User: The target is a polymer-forming cytoskeletal protein from Clostridium sp.

Target sequence: MENKSDMKISGSGSISSGVYNDIKISGSGGILGDVDCNDIKISGSASCKGEIKANNLKVSGSSSFYKDVEVKEFLKIM

Starting antibody Fv, numbered sequentially along each chain (H: heavy, L: light; unprefixed residues are the target's): VH: EVKLVESGGDLVKPGGSLKLSCAASGFTFGALQMSWVRQTPDKRLEWVATIIVQFDSTYYPDSVKGRFTISRDNAKNTLYLQIDSLKSEDTAIYFCARLSHRDNGRYWGQGTSVTVSS VL: DIVMTQSPATLSVTPGDRVSLSCRASQTVDYDVHWYQQKSHESPRLLIKFATTRASGIPSRFSGSGSGSDFTLSINSVEPEDVGVYYCQNDYDGKMTFGGGTKLEIK

In silico complex, binder last:
């Protein structure tokens, strides 16, 4: 049984390294460290500085990714 | 077994150009971050390029920005580094590498030698 | 770009000595400092990731400490096979910068 938290960041908040269930970032927030998660949705101009491992990733807008993005099932960049 | 094999290093004059190649086998790097790192004659390591394939994002240090271009051909499982406007300080052994923080995600080639001499 | 400054440049020791290698970043980089060992005629090997975490298969005599801008690699009891060059490296801003290296040699 997984005991993972959802993370939702609006505006300019940031996500630290960790293992999460679902992540949603809107606005100009970011990911500061390495994350493992199920689903991740990023809209706006987020900065993602860590390695990302996810099942599903959706990105819209002009987000930046500085390290590995490993997606197991579905990757969509709009 | 993962294997990275660089080629294309040569002796060139200042102002010249080279295109280095890195053939990968044992994994498909088209979805993965890949980098070039050089080791200068004084044994310093210097990162010179990274590509993040999913986002067509490329990154360079200031020392080579505008002169070096990283690219890849996913069908050939091959990474490239175009090095233009060569200077004597670009003399080094150039390594193709995958530099993940994760366990079992790090690989280095054996390098290809570039010498810039007038 | 972030500059990583390592000291000393060369460290000459006797087997069994405890040694410390210093690495300083030109700005805060949180814990995003990694240590590599390069033995003669080999590619670099990751020793420590994120300042303090040993990579898989690395002997426990290697340890890392520090955060922010000042970092240390320690070798509790140096063995002859530890001869080589040690590099710190950061990737805090998506760029990867290496220090100039510390050469470890046996007296």
């Amino acid at each position: 049984m997984e005991n993972k938290s959802d993370m939702k960041i609006s505006g300019s908040g940031s996500i630290s390294s960790g293992v999460y269930n679902d992540i949603k970032i809107s606005g100009s927030g970011g990911i500061l460290g390495d994350v493992d998660c199920n689903d991740i949705k990023i809209s706006g101009s987020a900065s993602c500085k860590g390695e990302i491992k996810a099942n599903n990733l959706k990105v819209s807008g002009s987000s930046s990714f500085y390290k590995d993005v490993e997606v197991k099932e579905f990757l969509k960049i709009m | 077994e993962v294997k990275l094999v660089e080629s294309g290093g040569d002796l060139v004059k200042p102002g010249g150009s080279l295109k280095l190649s890195c053939a990968a086998s044992g994994f498909t790097f088209g979805a993965l971050q890949m980098s070039w790192v050089r080791q200068t004659p004084d044994k310093r390591l210097e990162w010179v390029a990274t590509i993040i394939v999913q986002f067509d994002s490329t990154y360079y240090p200031d020392s080579v920005k505008g002169r070096f271009t990283i690219s890849r051909d996913n069908a050939k499982n091959t990474l490239y580094l175009q090095i233009d406007s060569l200077k004597s300080e670009d003399t080094a052994i150039y390594f193709c590498a995958r530099l993940s923080h994760r366990d079992n995600g790090r690989y280095w080639g054996q390098g290809t030698s570039v010498t810039v001499s007038s | 770009d972030i500059v990583m400054t390592q000291s000393p440049a060369t460290l000459s020791v006797t087997p069994g000595d405890r040694v410390s290698l210093s690495c300083r970043a030109s700005q805060t980089v949180d814990y995003d400092v990694h240590w590599y060992q390069q033995k003669s005629h080999e590619s670099p090997r990751l020793l420590i990731k994120f300042a303090t975490t040993r990579a898989s298969g690395i002997p426990s005599r290697f340890s890392g400490s520090g955060s922010g801008s000042d970092f240390t690699l320690s070798i509790n009891s140096v063995e002859p096979e530890d001869v080589g060059v040690y590099y710190c490296q950061n990737d805090y801003d998506g760029k990867m910068t290496f220090g100039g290296g510390t050469k470890l040699e046996i007296k």

All structures and effects here are computed predictions, not measurements.

What does the replacement H:H101Y do?

Model: The modelled interface deteriorates. In CDR-H3, H:His101 rests against Glu51 and makes a backbone hydrogen bond to it. With tyrosine, the antibody cannot be placed reliably, perhaps because the larger ring fits poorly.

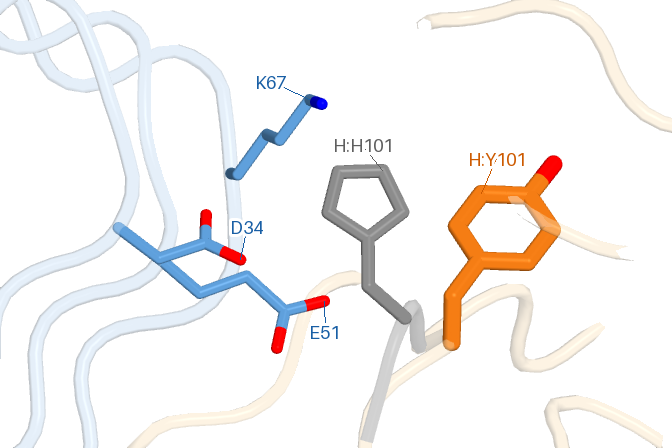
H:H101Y near target Asp34, Glu51 and Lys67, with the old side chain gray, the new one orange and target residues blue. Dashes in these pictures mark polar contacts in a single prediction; the text follows the consensus of the predictions, so the two can differ.

User: What about H:S57P?

Model: This candidate is less likely to bind, by the model. H:Ser57 has no consistent target contact, yet proline leaves the binding arrangement uncertain. Its rigid backbone may distort CDR-H2.

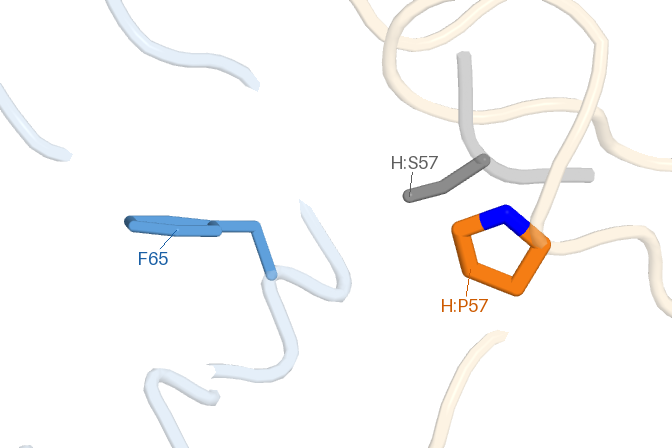
H:S57P beside target Phe65.

User: And H:F55W, in the same loop?

Model: Predicted affinity is higher, and this becomes the baseline. Tryptophan keeps phenylalanine's hydrophobic contacts with Phe65, Val69 and Ile77 and adds a hydrogen bond to the Lys67 backbone. Its ring NH, which phenylalanine lacks, may explain the gain. L:Asp32 also forms a salt bridge with Lys49.

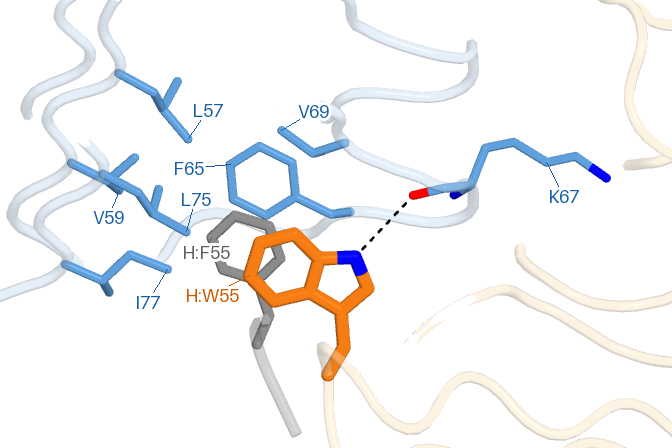
H:F55W among target Phe65, Lys67, Val69 and Ile77.

User: How does H:Q33R+H:S57Q+H:R106N fare?

Model: The modelled interface improves greatly, and all three replacements enter the baseline. In CDR-H1, H:Arg33 keeps glutamine's backbone hydrogen bond to Asp68, adds one to the Tyr66 backbone and lies along Lys67 and Asp68. H:Gln57 reaches the backbone of Ser63 and Phe65, which serine did not. CDR-H3 position H:106 has no lasting contact either way.

The antibody also shifts: H:Ala31 meets Val69 and Leu75, H:Leu32 pairs backbone to backbone with Val69, and H:Trp55 leaves Phe65. Long polar side chains seem to suit this exposed target backbone, though no single replacement can be credited.

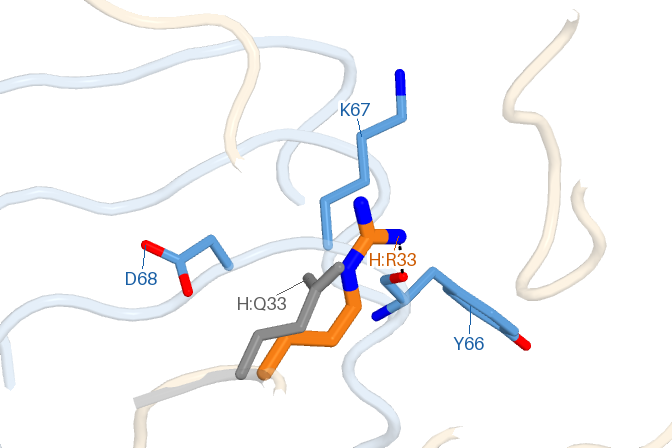
H:Q33R with target Tyr66, Lys67 and Asp68, the old binder overlaid on the new pose.

User: What happens with L:D32Y?

Model: It is expected to be a much weaker binder. CDR-L1 trades the salt bridge L:Asp32 now makes with Lys67 for packing and hydrogen bonds at Asp34. The antibody moves, and H:Leu32 loses Val69 and Glu70. The new contacts apparently cannot repay those losses.

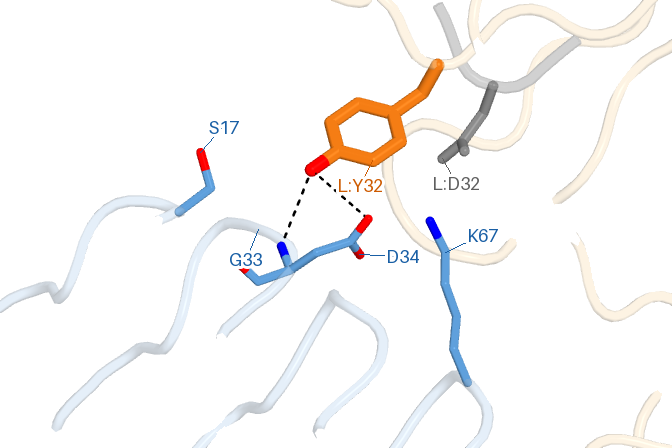
L:D32Y near target Gly33, Asp34 and Lys67.

User: And H:R33Y+L:D32N+L:F50W?

Model: Together they are predicted to destabilize the complex severely. H:Tyr33 gains a hydrogen bond to Glu51 but loses arginine's bond to Tyr66. Neutral L:Asn32 gives up the Lys67 salt bridge. In CDR-L2, L:Trp50 covers Gly33 and Asp34, where phenylalanine only grazed Asp34. The pose changes, and H:Ala31 and H:Leu32 release Val69. The blame cannot be apportioned.

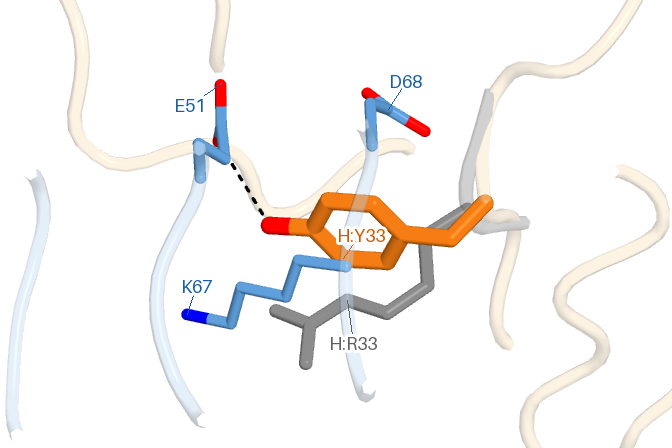
H:R33Y with target Glu51, Lys67 and Asp68, the old binder overlaid on the new pose.

User: What does H:S100D do?

Model: Predicted affinity is far lower. In CDR-H3, H:Ser100 hydrogen-bonds to Glu51 and sits against Asp68. Aspartate puts a negative charge near both acids, so repulsion is the likely cause. H:Leu32 also loses its backbone pairing.

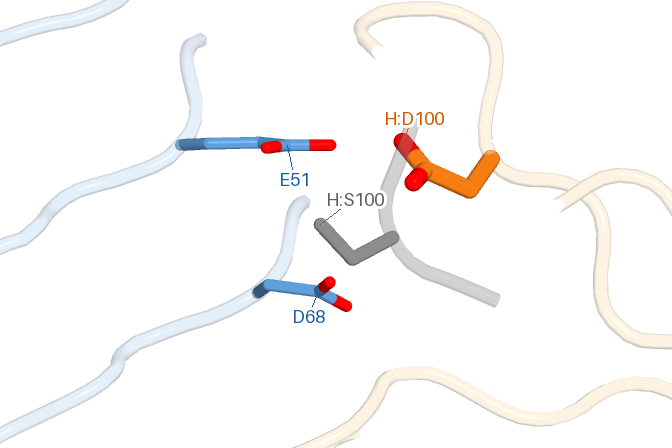
H:S100D with target Glu51 and Asp68.

User: How about H:G30A?

Model: The model makes it less likely to bind. This CDR-H1 position only brushes Leu75 with either residue, so the contacts offer no explanation. The loop may need glycine's backbone freedom.

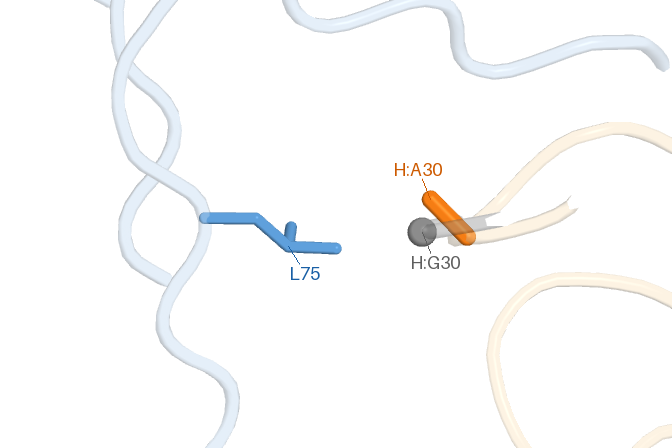
H:G30A near target Leu75.

User: And L:G94M?

Model: The modelled interface deteriorates sharply. In CDR-L3, methionine presses against Tyr66, which glycine scarcely reached. Across the interface, however, H:Ala31 loses Leu75, H:Val53 loses Val69 and H:Gln54 loses Ile77. The added bulk may tip the heavy chain off its hydrophobic contacts.

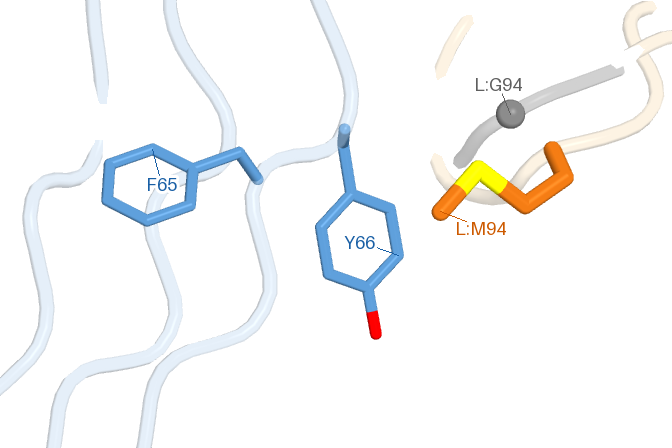
L:G94M beside target Phe65 and Tyr66.

User: What is the effect of H:L32Y?

Model: A much weaker binder is expected. H:Leu32 pairs with the Val69 backbone and leans on Glu70, whereas tyrosine yields no dependable arrangement. Although the pairing uses backbone atoms, a bulkier side chain could disturb the CDR-H1 shape it requires.

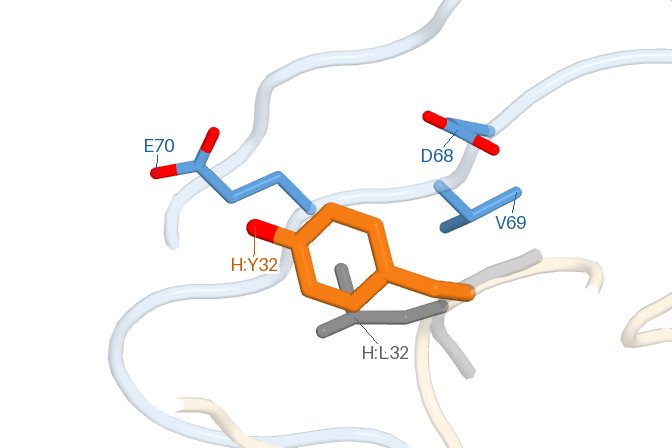
H:L32Y near target Asp68, Val69 and Glu70.

User: What about L:F50A?

Model: It is predicted to stabilize the complex and joins the baseline. Phenylalanine only skimmed Asp34, and alanine makes no regular contact. Meanwhile, H:Arg102 loses its Glu51 salt bridge and approaches the like-charged Lys53, so the contacts do not explain the gain. The ring at least appears dispensable.

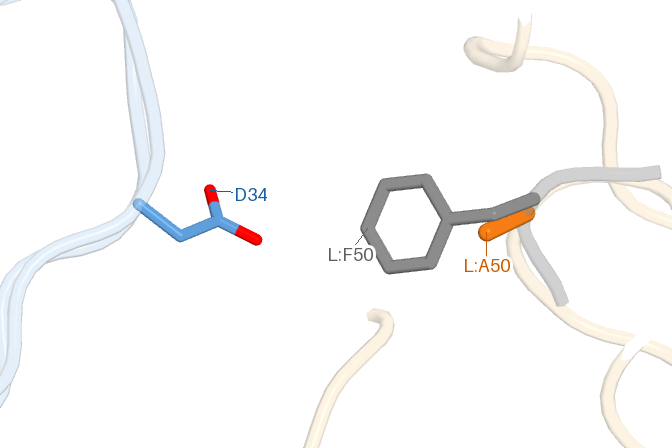
L:F50A near target Asp34.

User: And H:A31D?

Model: This candidate is far less likely to bind, by the model. H:Ala31 sits on Val69 and Leu75, while aspartate leaves them and makes only marginal contact with Asp68. Its neighbours H:Leu32 and H:Arg33 lose their hydrogen bonds to Val69 and Tyr66. A charged group probably cannot settle on that hydrophobic patch.

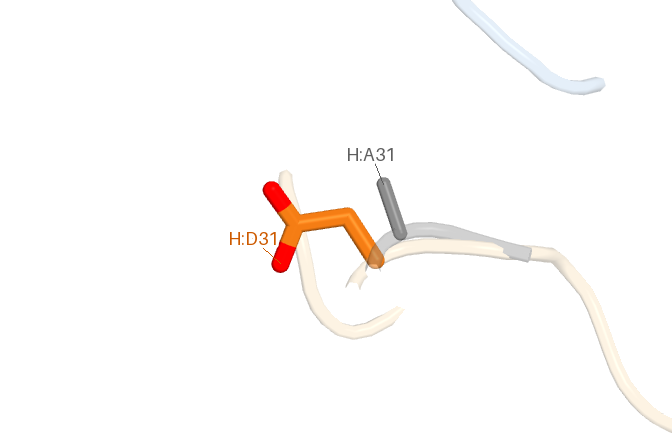
H:A31D with the old binder overlaid on the new pose and no target residue close enough to draw.

User: How does L:D91E compare?

Model: Predicted affinity is lower. In CDR-L3, L:Asp91 makes a backbone hydrogen bond to Lys67, which glutamate exchanges for packing and a salt bridge with the same lysine. The charge is unchanged, so the shorter side chain may simply give better geometry.

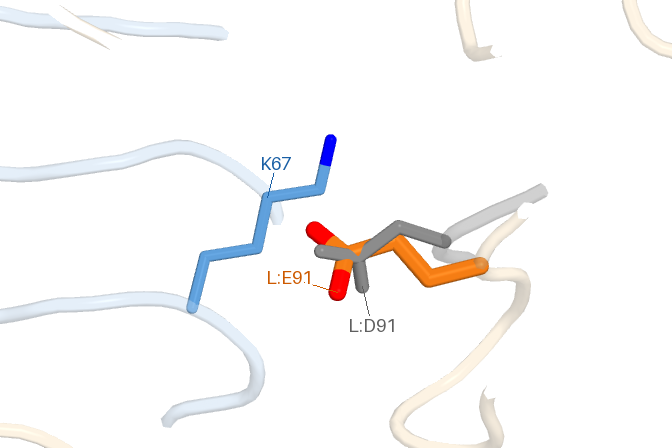
L:D91E beside target Lys67.

User: What about H:Y59I+H:S100R+L:D93Y?

Model: The combination is predicted to destabilize the complex substantially. In CDR-H2, isoleucine loses H:Tyr59's hydrogen bond to the Phe65 backbone and its packing on Tyr66. H:Arg100 forms salt bridges with Glu51, Asp68 and Glu70, but nears Lys53. In CDR-L3, L:Tyr93 swaps a Lys49 salt bridge for a hydrogen bond and packing on Lys49 and Tyr66. H:Ala31 and H:Leu32 also come off Val69. The new salt bridges do not rescue this candidate, and no one replacement can be blamed.

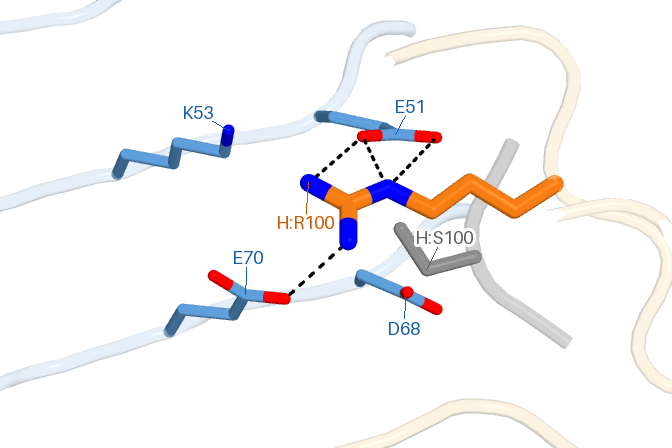
H:S100R among target Glu51, Lys53, Asp68 and Glu70.

User: And H:R102K?

Model: The modelled interface deteriorates markedly. From CDR-H3, H:Arg102 forms a salt bridge with Asp36, hydrogen-bonds to the Glu51 backbone and lies against Asp34 and Glu51. Lysine retains only the packing on Glu51. Arginine's broad guanidinium group seems to engage several partners in a way that one amine cannot.

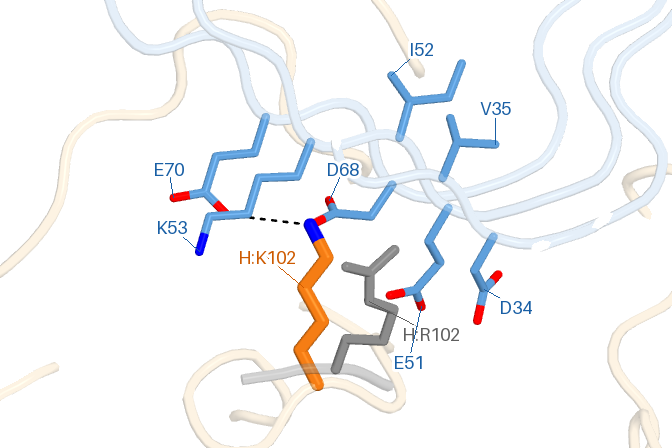
H:R102K near target Asp34, Glu51 and Lys53.

User: What does H:I52V+H:Y59F+L:G94L do?

Model: Predicted affinity falls steeply, and no trustworthy pose emerges. Valine shortens CDR-H2's H:Ile52, which rested on Phe65 and Tyr66. Phenylalanine removes H:Tyr59's hydroxyl, the likely partner of the Phe65 backbone. Leucine adds bulk at L:94, as methionine did. Any of these could contribute.

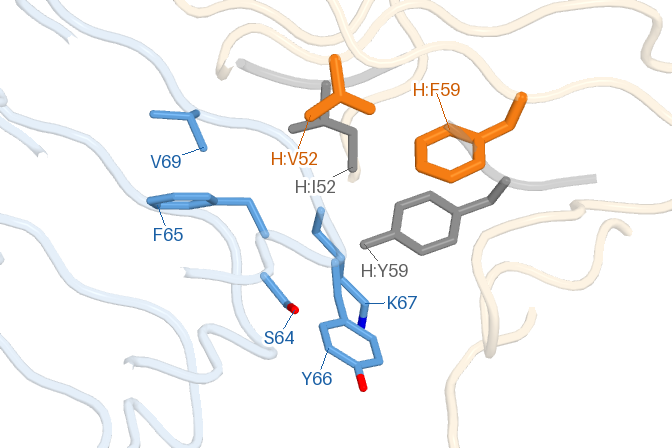
H:I52V and H:Y59F near target Ser64, Phe65 and Tyr66.

User: How about H:R33K?

Model: It is expected to be a far weaker binder. Lysine keeps the contacts with Lys67 and Asp68 but loses the hydrogen bond to the Tyr66 backbone, and L:Asp91 loses its bond to Lys67. This suggests that arginine's reach and hydrogen bonding matter beyond its charge.

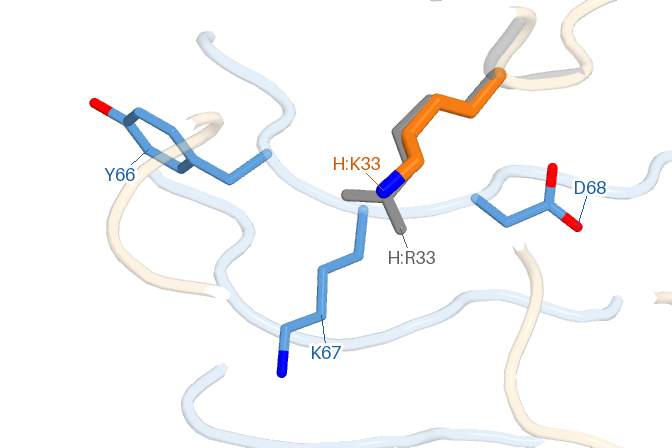
H:R33K with target Tyr66, Lys67 and Asp68.

User: And H:A31L?

Model: By the model, binding becomes much less likely. Leucine keeps alanine's contacts with Val69 and Leu75 and adds Ile77, so the contacts alone do not account for the drop. Taken with the aspartate result, it suggests this position needs something small as well as nonpolar.

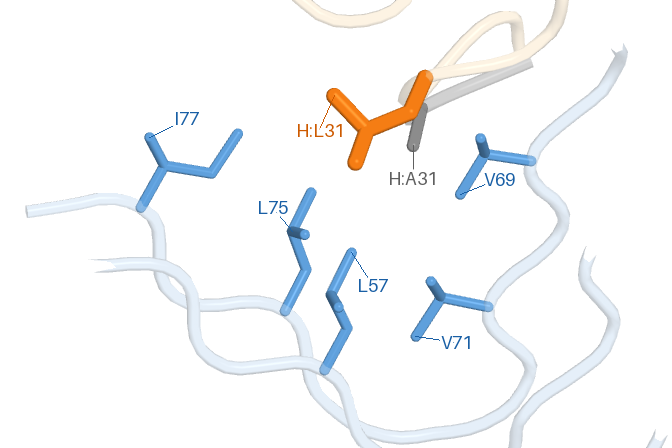
H:A31L among target Val69, Leu75 and Ile77.

User: Which design is best overall, and what does this target want?

Model: The best carries H:Q33R+H:F55W+H:S57Q+H:R106N+L:F50A. Its interface is confidently modelled, and its predicted affinity is far higher than at the start.

Final sequence: VH: EVKLVESGGDLVKPGGSLKLSCAASGFTFGALRMSWVRQTPDKRLEWVATIIVQWDQTYYPDSVKGRFTISRDNAKNTLYLQIDSLKSEDTAIYFCARLSHRDNGNYWGQGTSVTVSS VL: DIVMTQSPATLSVTPGDRVSLSCRASQTVDYDVHWYQQKSHESPRLLIKAATTRASGIPSRFSGSGSGSDFTLSINSVEPEDVGVYYCQNDYDGKMTFGGGTKLEIK

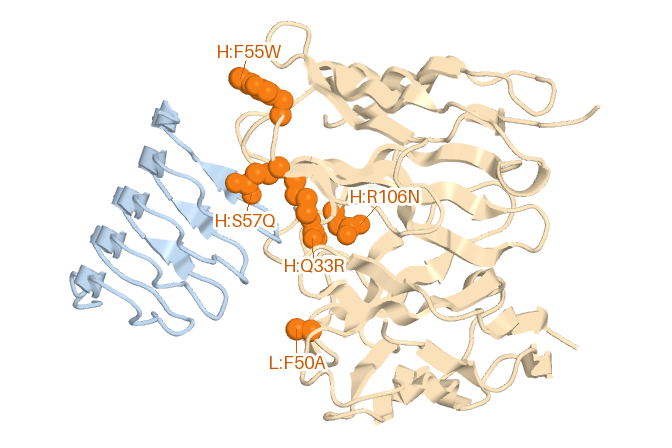
The whole final complex, with the target pale blue, the binder pale orange and side chains that differ from the start as orange spheres.

The predictions favor hydrogen bonds along the target backbone from Ser63 to Val69, made by H:Leu32, H:Arg33, H:Gln57 and H:Tyr59. The hydrophobic surface of Phe65, Tyr66, Val69, Leu75 and Ile77 takes nonpolar side chains: small H:Ala31, H:Ile52 and H:Val53. H:Trp55 was favored when introduced, but is not among the final contacts.

Charges should complement the target, with H:Arg98 at Asp68 and Glu70, H:Arg102 at Asp36, and aspartates at H:103, L:32 and L:93 facing Lys53, Lys67 and Lys49. H:Ser100 and H:His101 hydrogen-bond to Glu51, and L:Asp91 to Lys67.

The predictions disfavor acids at H:31 or H:100, lysine for arginine at H:33 or H:102, proline at H:57, and extra bulk at H:30 to H:32, H:101, L:32, L:91 or L:94. Added contacts tend not to pay when they displace CDR-H1 from Val69 and Leu75.